A minibinder against an archaeal C-glycoside deglycosidase beta subunit domain

The target is an archaeal protein containing a C-glycoside deglycosidase beta subunit domain, and the sequence used here may cover only one domain of it. The site combines the N-terminal tail, the short helix that follows it and two loops. All structures and binding effects described here are computational predictions, with no experimental measurement behind them.

Target sequence: MVSVPSFILKKLYVKNSLKNIEGGYRLELKNTLAEATVISPVKLNVDGREIDPKIITVDNGKEKITSGEISQSKPVKFVVGSSIFIEVKDKPLQQGQHKIDIRAGSKEFGELSFSIQDNVQ

Starting binder: MNELERLFRKMIRILEKNGLKEEAEEIRRAYREMIRRNGGRYNSRDVRILKAALAFLKRELKRQ

The predicted pose of the binder on its target:
């Protein structure tokens, strides 16, 4: 089974989009690859700490869903040309660089897995 | 050579031509692992994934 190379998936991350917001922090992915349907919880590891999917919100511009609720029956569409915002309801990130590992199951591509490093804005 | 192998080799060539040796090595490892685990067997989904990845690489390298 072939999977999308992680260095390609890293290019979907919008540079400088990791930022603290009211109630937590968020980042942006823009789909410049191909249509994907997310069918499992988006999992995050932030600086080595696994984040509870219940505090992760996935927003594709049309709907918001708690990551832990994503399933084959409650999928999230990631259309080419659109963005998904991933929000974490947690304390703000310290200033400086952070590493975020991102994993999700997709209908079209199987498991998607990659890491980004960026300074929080 | 088969279509999947051709796609892998094309990705590697484009990456190396653009100085992206670490990325090219990642693709080489993926190809070797596929051969080792699956004996080189693949399906139309695998081809679609590689075609999408290749198209993406061509677009990204042009935007530089």
């Amino acid at each position: 089974m072939v999977s999308v190379p992680s260095f390609i998936l890293k290019k979907l991350y919008v540079k400088n989009s990791l930022k603290n917001i009211e109630g937590g922090y968020r980042l942006e992915l823009k789909n410049t690859l191909a249509e994907a349907t997310v069918i499992s919880p988006v999992k995050l590891n932030v600086d080595g700490r696994e984040i509870d999917p219940k505090i992760i919100t996935v927003d594709n511009g049309k709907e918001k869903i708690t990551s832990g609720e994503i399933s084959q029956s409650k999928p999230v569409k990631f259309v080419v040309g659109s963005s998904i915002f991933i929000e974490v309801k947690d304390k703000p990130l310290q200033q400086g660089q952070h590493k975020i590992d991102i994993r999700a199951g997709s209908k079209e591509f199987g498991e998607l897995s990659f890491s980004i490093q960026d300074n929080v804005q | 050579m088969n279509e999947l192998e051709r796609l892998f080799r094309k990705m590697i060539r484009i990456l190396e031509k653009n100085g992206l040796k670490e990325e090219a090595e990642e693709i080489r490892r993926a190809y070797r692992e596929m051969i080792r685990r699956n004996g080189g067997r693949y399906n139309s989904r695998d081809v679609r994934i590689l075609k999408a990845a290749l198209a993406f690489l061509k677009r990204e390298l042009k935007r530089q």

The binder has three helices. Its Leu4, Phe8, Asp46, Ile49 and Leu50 gather around Val2 in the target's tail, and Asp46 also hydrogen bonds to that valine's backbone. Binder Leu15, Glu23, Glu26 and Ile27 surround target Phe7, while binder Phe56 lies across target Ile8, Lys11, Thr32 and Leu33. Every mutation is made in the binder, and each mutant is built on and compared with the best design so far, the working design.

Changing lysine 10 to glutamine gives a mutant that scores above the starting binder. Neither side chain makes lasting contact with the target from this position in the first helix. Elsewhere, binder Arg59 gains a hydrogen bond to the backbone of target Leu33, and binder Glu26 loses one to the backbone of target Ser6. The benefit appears indirect, and Gln10 enters the working design.

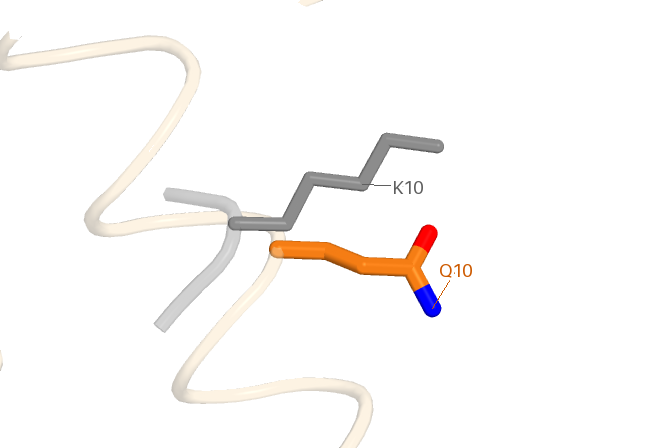
Lysine 10 to glutamine, with the old side chain gray and the new one orange; target residues, otherwise blue, are too distant to be drawn. Each close-up shows one of several predicted models, with close polar atoms joined by dashes; only those that persist from model to model count as bonds in the text.

Methionine 11 to alanine, paired with lysine 51 to arginine, underperforms in silico. The methionine brushes target Pro5 and Ile8, which alanine no longer does, and the new bond to target Leu33 disappears. Position 51 has no steady contact in either form, so the loss of nonpolar bulk at 11 is the likelier cause.

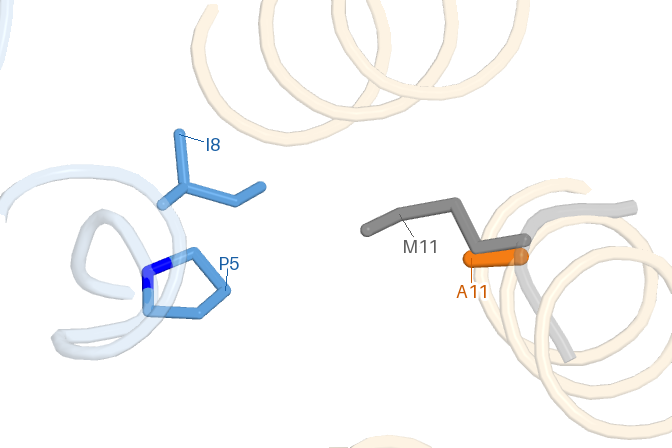
Methionine 11 to alanine, beside target Pro5 and Ile8.

Glutamate 23 to tryptophan scores far below the working design. Both side chains rest against target Phe7, so the contacts alone do not explain the drop. The large indole may fit poorly, or the negative charge may matter.

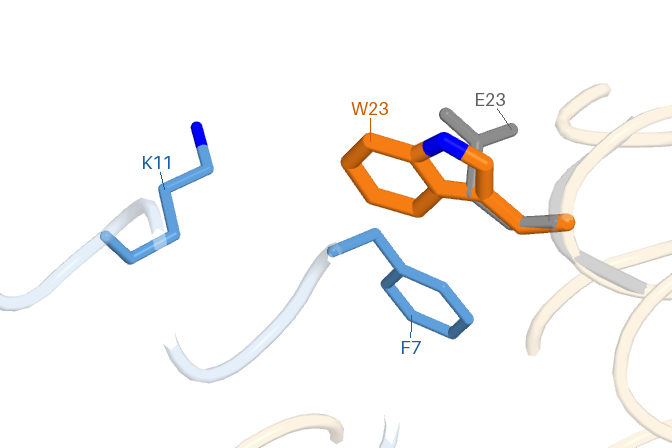
Glutamate 23 to tryptophan, with target Phe7 and Lys11.

The mutant combining asparagine 43 to isoleucine and aspartate 46 to methionine underperforms badly in silico. Originally the asparagine grazes target Met1 and the aspartate holds the backbone of target Val2. The mutant cannot be placed reliably on the target. Methionine cannot reproduce a carboxylate's hydrogen bonding, a plausible cause, although the two mutations are not separated.

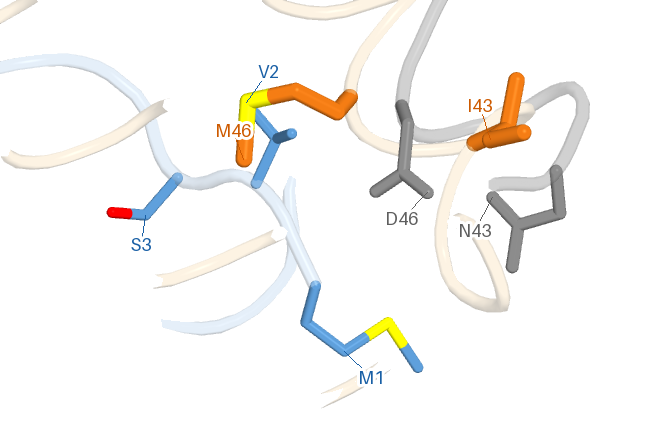
Aspartate 46 to methionine and asparagine 43 to isoleucine, overlaid on the earlier pose with target Met1, Val2 and Ser3.

On its own, aspartate 46 to glycine scores far below the working design. The hydrogen bond to target Val2 is gone and only a faint contact remains. Binder Leu4 gains contact with that valine and binder Glu26 recovers its backbone bond to target Ser6, without compensating. The aspartate probably pins the tail in place, and glycine may also loosen the third helix.

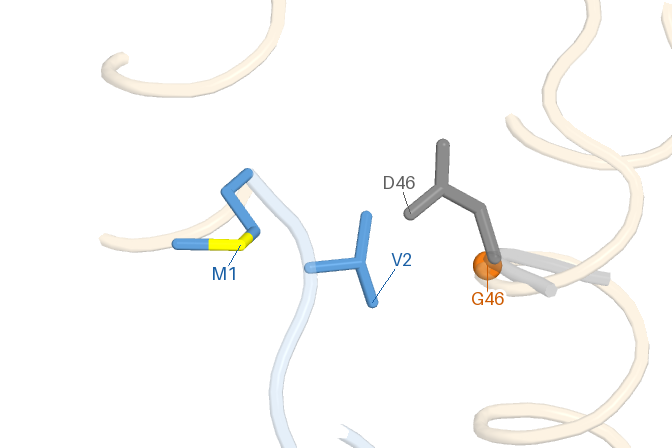
Aspartate 46 to glycine, near target Met1 and Val2.

Methionine 34 to isoleucine, aspartate 46 to valine and alanine 53 to tyrosine together underperform by a wide margin in silico. No dependable binding geometry emerges. Valine cannot supply the hydrogen bond to target Val2, and tyrosine may crowd the space where alanine lightly meets target Pro5, Ile8 and Leu33.

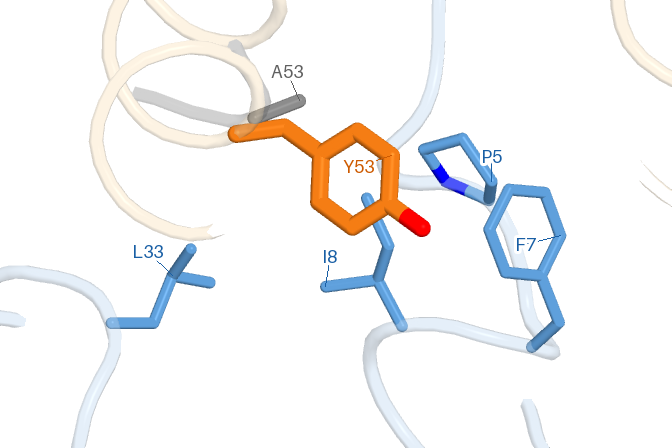
Alanine 53 to tyrosine, overlaid on the earlier pose with target Pro5, Phe7, Ile8 and Leu33.

With leucine 50 to serine and alanine 52 to isoleucine, the mutant outperforms the working design in silico. Alanine reaches only target Phe109, whereas isoleucine also covers target Leu33 and Ala34, bridging the two loops. Serine gives up most of the leucine's contact with target Val2, while binder Leu4 gains contact there. Burying more nonpolar surface at 52 is a reasonable explanation, though the gain belongs to the pair. Both mutations are kept.

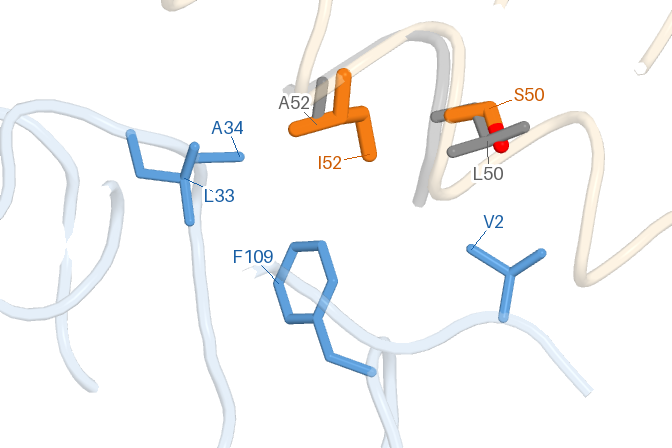
Alanine 52 to isoleucine and leucine 50 to serine, with target Val2, Leu33, Ala34 and Phe109.

Leucine 15 to glutamate with phenylalanine 56 to tyrosine scores far below the new working design. The mutant's position on the target is uncertain. One mutation puts a charge where leucine meets target Phe7, and the other adds a hydroxyl to the ring lying against target Ile8 and Leu33. Either polar group could be costly to bury.

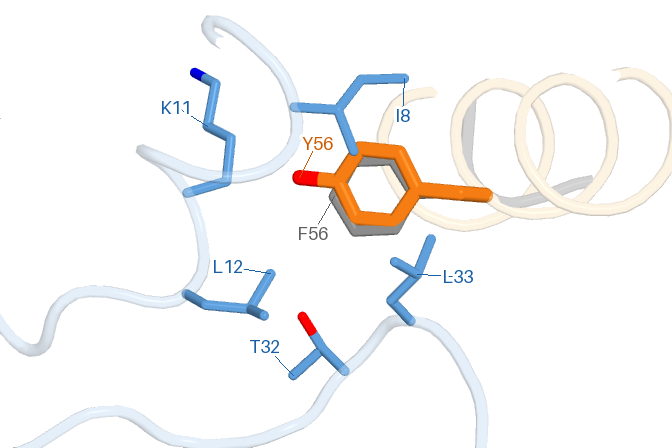
Phenylalanine 56 to tyrosine, overlaid on the earlier pose with target Ile8, Lys11, Leu12, Thr32 and Leu33.

Glutamate 60 to leucine underperforms sharply in silico. The glutamate only skims target Thr32, and the leucine settles against target Lys11. Across the site, binder contacts move from target Val2 toward Met1, and binder Asp46 loses its bond to the valine. Removing a negative charge near a lysine may contribute, as may the rearranged tail.

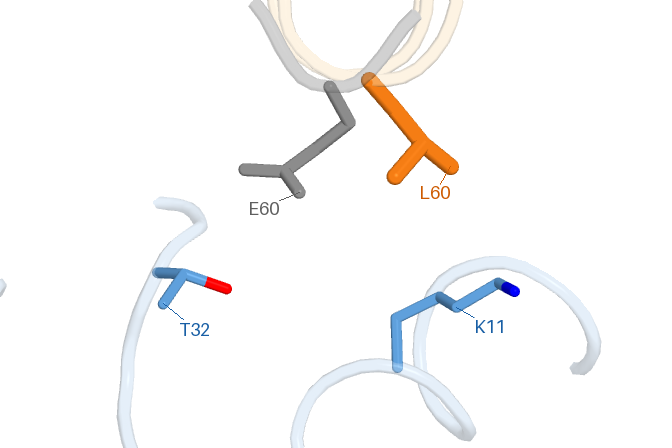
Glutamate 60 to leucine, with target Lys11 and Thr32.

A mutant carrying glutamate 23 to glutamine and arginine 45 to isoleucine scores far below the working design. Glutamine still touches target Phe7, but isoleucine cannot replace the arginine's hydrogen bond to the backbone of target Phe109. Packing again shifts from target Val2 toward Met1, and the backbone bond to the valine breaks. The lost bonds offer an explanation, but either mutation could be responsible.

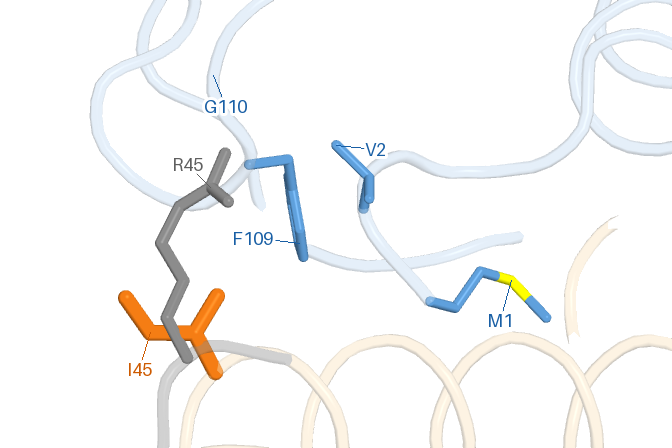
Arginine 45 to isoleucine, with target Met1, Val2, Phe109 and Gly110.

Glutamate 26 to aspartate, isoleucine 27 to arginine and aspartate 46 to threonine jointly underperform in silico. The first two positions keep their partners around target Pro5 and Phe7, although arginine brings charge to a nonpolar patch. Threonine stays against target Val2 without the hydrogen bond, and binder Leu4 and Ile49 let go of that valine, suggesting a less secure tail.

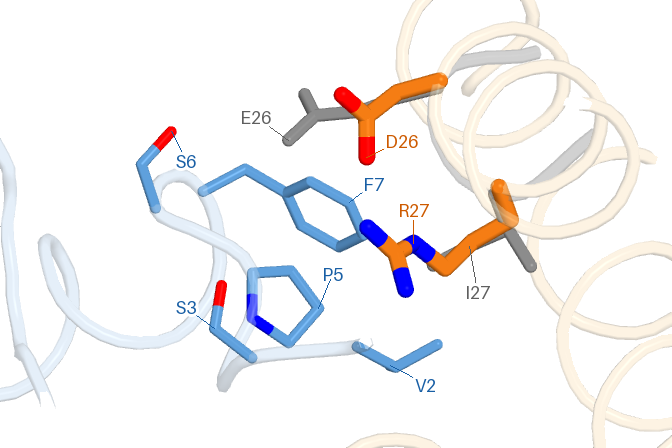
Isoleucine 27 to arginine and glutamate 26 to aspartate, with target Val2, Ser3, Pro5, Ser6 and Phe7.

Isoleucine 52 to asparagine, made alongside lysine 58 to glutamate, scores far below the working design. Asparagine keeps contact with target Phe109 and hydrogen bonds to the backbone of target Glu108, but abandons target Leu33 and Ala34, and the whole binder shifts. Position 58 stays clear of the target. The new bond seems a poor exchange for the nonpolar bridge, though the charge reversal may also count.

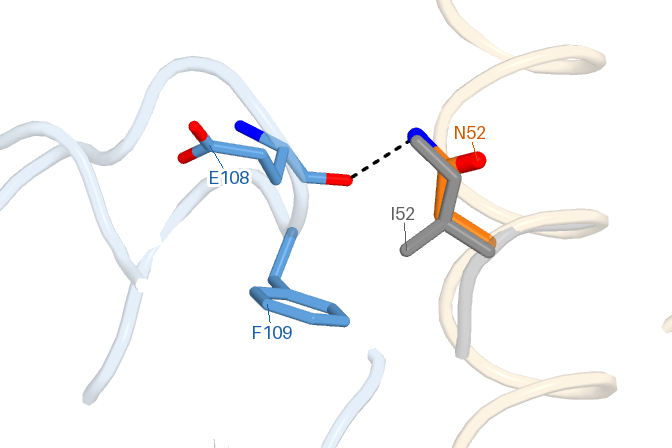
Isoleucine 52 to asparagine, with the old binder overlaid on the new pose beside target Glu108 and Phe109.

The combination of phenylalanine 8 to valine, methionine 34 to leucine and glutamate 60 to arginine scores below the working design. Arginine gains a hydrogen bond to target Thr32, and leucine meets target Val2. However, binder positions 4, 8 and 46 all lose their hold on that valine, with Asp46 pairing backbone to backbone with target Met1 instead. These losses may outweigh the additions.

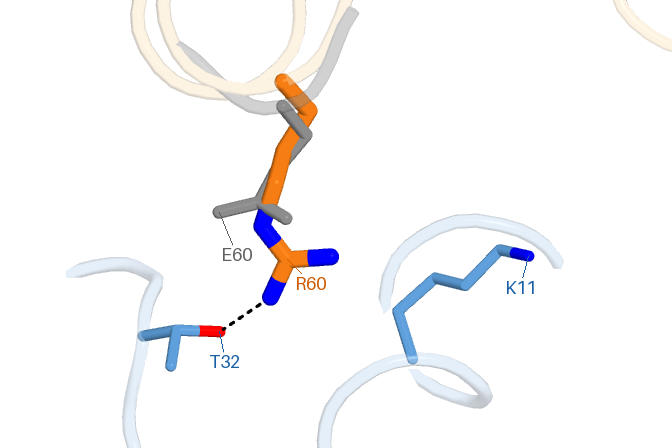
Glutamate 60 to arginine, with target Lys11 and Thr32.

When phenylalanine 8 to valine comes with glutamate 23 to tyrosine and arginine 37 to methionine, the mutant underperforms heavily in silico. The small valine merely grazes target Met1, and binder Asp46 again leaves target Val2. Tyrosine remains on target Phe7, and position 37 has no stable partner. Both the displaced tail and the loss of glutamate 23 echo earlier setbacks.

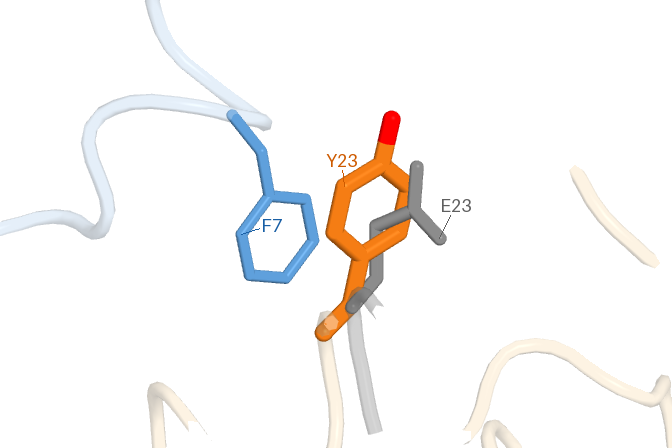
Glutamate 23 to tyrosine, beside target Phe7.

Isoleucine 52 to leucine plus glutamate 60 to glutamine scores below the working design. Leucine covers the same target residues as isoleucine, while glutamine loses the faint contact with target Thr32 and binder Arg59 loses its bond to target Leu33. Side-chain shape at 52 or charge at 60 could account for the difference.

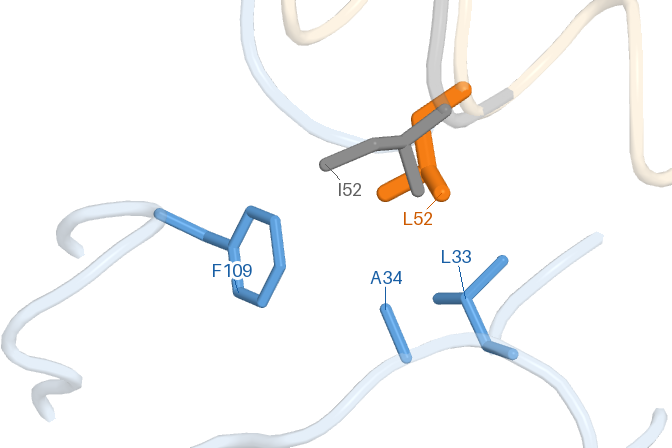
Isoleucine 52 to leucine, with target Leu33, Ala34 and Phe109.

Aspartate 46 to lysine underperforms severely in silico. Lysine finds no lasting partner, and binder Leu4, Phe8 and Ile49 all lose target Val2. This supports the inference that the short acidic side chain positions the tail for its nonpolar neighbors.

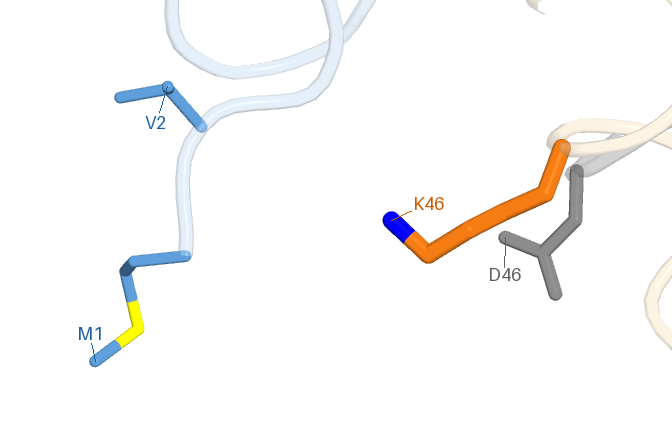
Aspartate 46 to lysine, near target Met1 and Val2.

Lysine 51 to arginine, by itself, scores about level with the working design and is not kept. Neither residue engages the target, and the charge is conserved. This points to methionine 11 to alanine as the harmful half of the earlier pair, although the background has since changed.

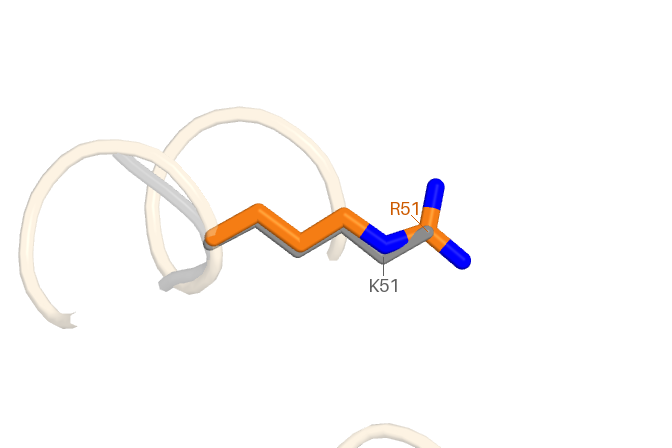
Lysine 51 to arginine, with no target residue near enough to draw.

Asparagine 18 to phenylalanine, methionine 34 to leucine and alanine 53 to leucine together outperform the working design in silico. Where alanine only brushes target Pro5 and Ile8, binder Leu53 sits against both and reaches target Val4. Binder Leu34 lies against target Met1, while position 18 has no steady contact before or after. Filling a nonpolar hollow at 53 plausibly helps, but no mutant isolates it. All three mutations are carried forward.

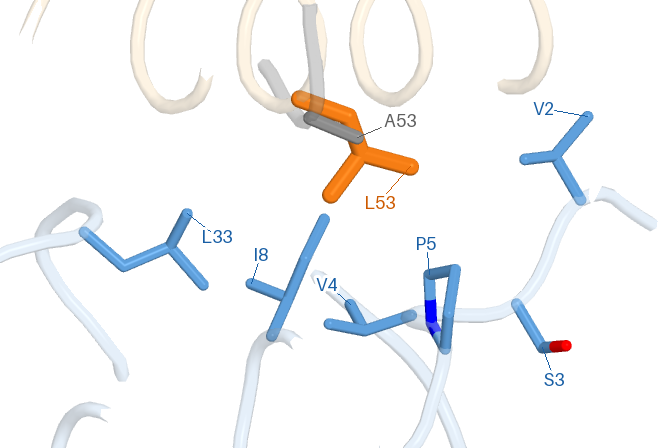
Alanine 53 to leucine, with target Val2, Ser3, Val4, Pro5, Ile8 and Leu33.

Glutamate 33 to phenylalanine, arginine 37 to glutamate and lysine 51 to arginine give a mutant that scores roughly on a par with the working design. The only new contact is a light one between binder Glu37 and target Met1, consistent with positions largely outside the interface. None is adopted.

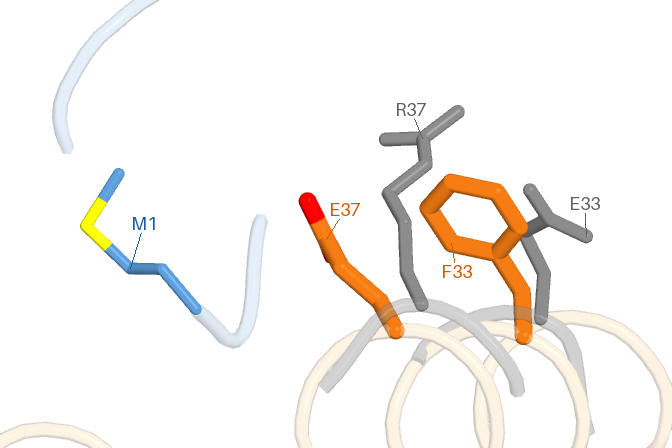
Arginine 37 to glutamate and glutamate 33 to phenylalanine, with target Met1.

The best design overall carries Gln10, Phe18, Leu34, Ser50, Ile52 and Leu53. It scores far above the starting binder, and its interface is predicted with confidence.

Final binder: MNELERLFRQMIRILEKFGLKEEAEEIRRAYRELIRRNGGRYNSRDVRISKILLAFLKRELKRQ

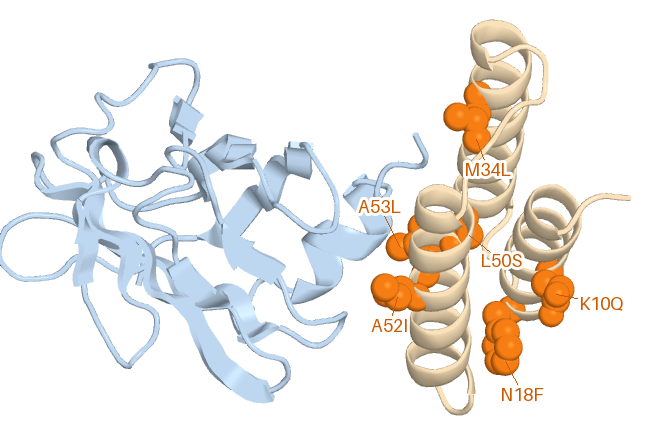
The final complex, with the target pale blue, the binder pale orange and side chains that differ from the start as orange spheres.

The predictions favor a binder that secures the target's tail and covers the nonpolar surface beside it. Binder Asp46 is the clearest requirement: it hydrogen bonds to the backbone of target Val2 while binder Phe8 and Ile49 flank that residue, and every mutant replacing it scores lower. Along the third helix, the favored combinations place isoleucine at 52 against target Leu33, Ala34 and Phe109, and leucine at 53 against target Val4, Pro5 and Ile8. They retain binder Phe56 and Leu57 on target Ile8, binder Leu15 and Ile27 on target Phe7, and binder Arg45 and Arg59 as hydrogen bond donors to the target's loop backbones.

The predictions also favor keeping glutamate at binder positions 23 and 60, where single hydrophobic replacements are very costly. On the less direct evidence of combined mutations, they disfavor smaller side chains at 8 and 11, added polarity at 15, 27, 52 and 56, and changes that gain contact with target Met1 at the expense of target Val2.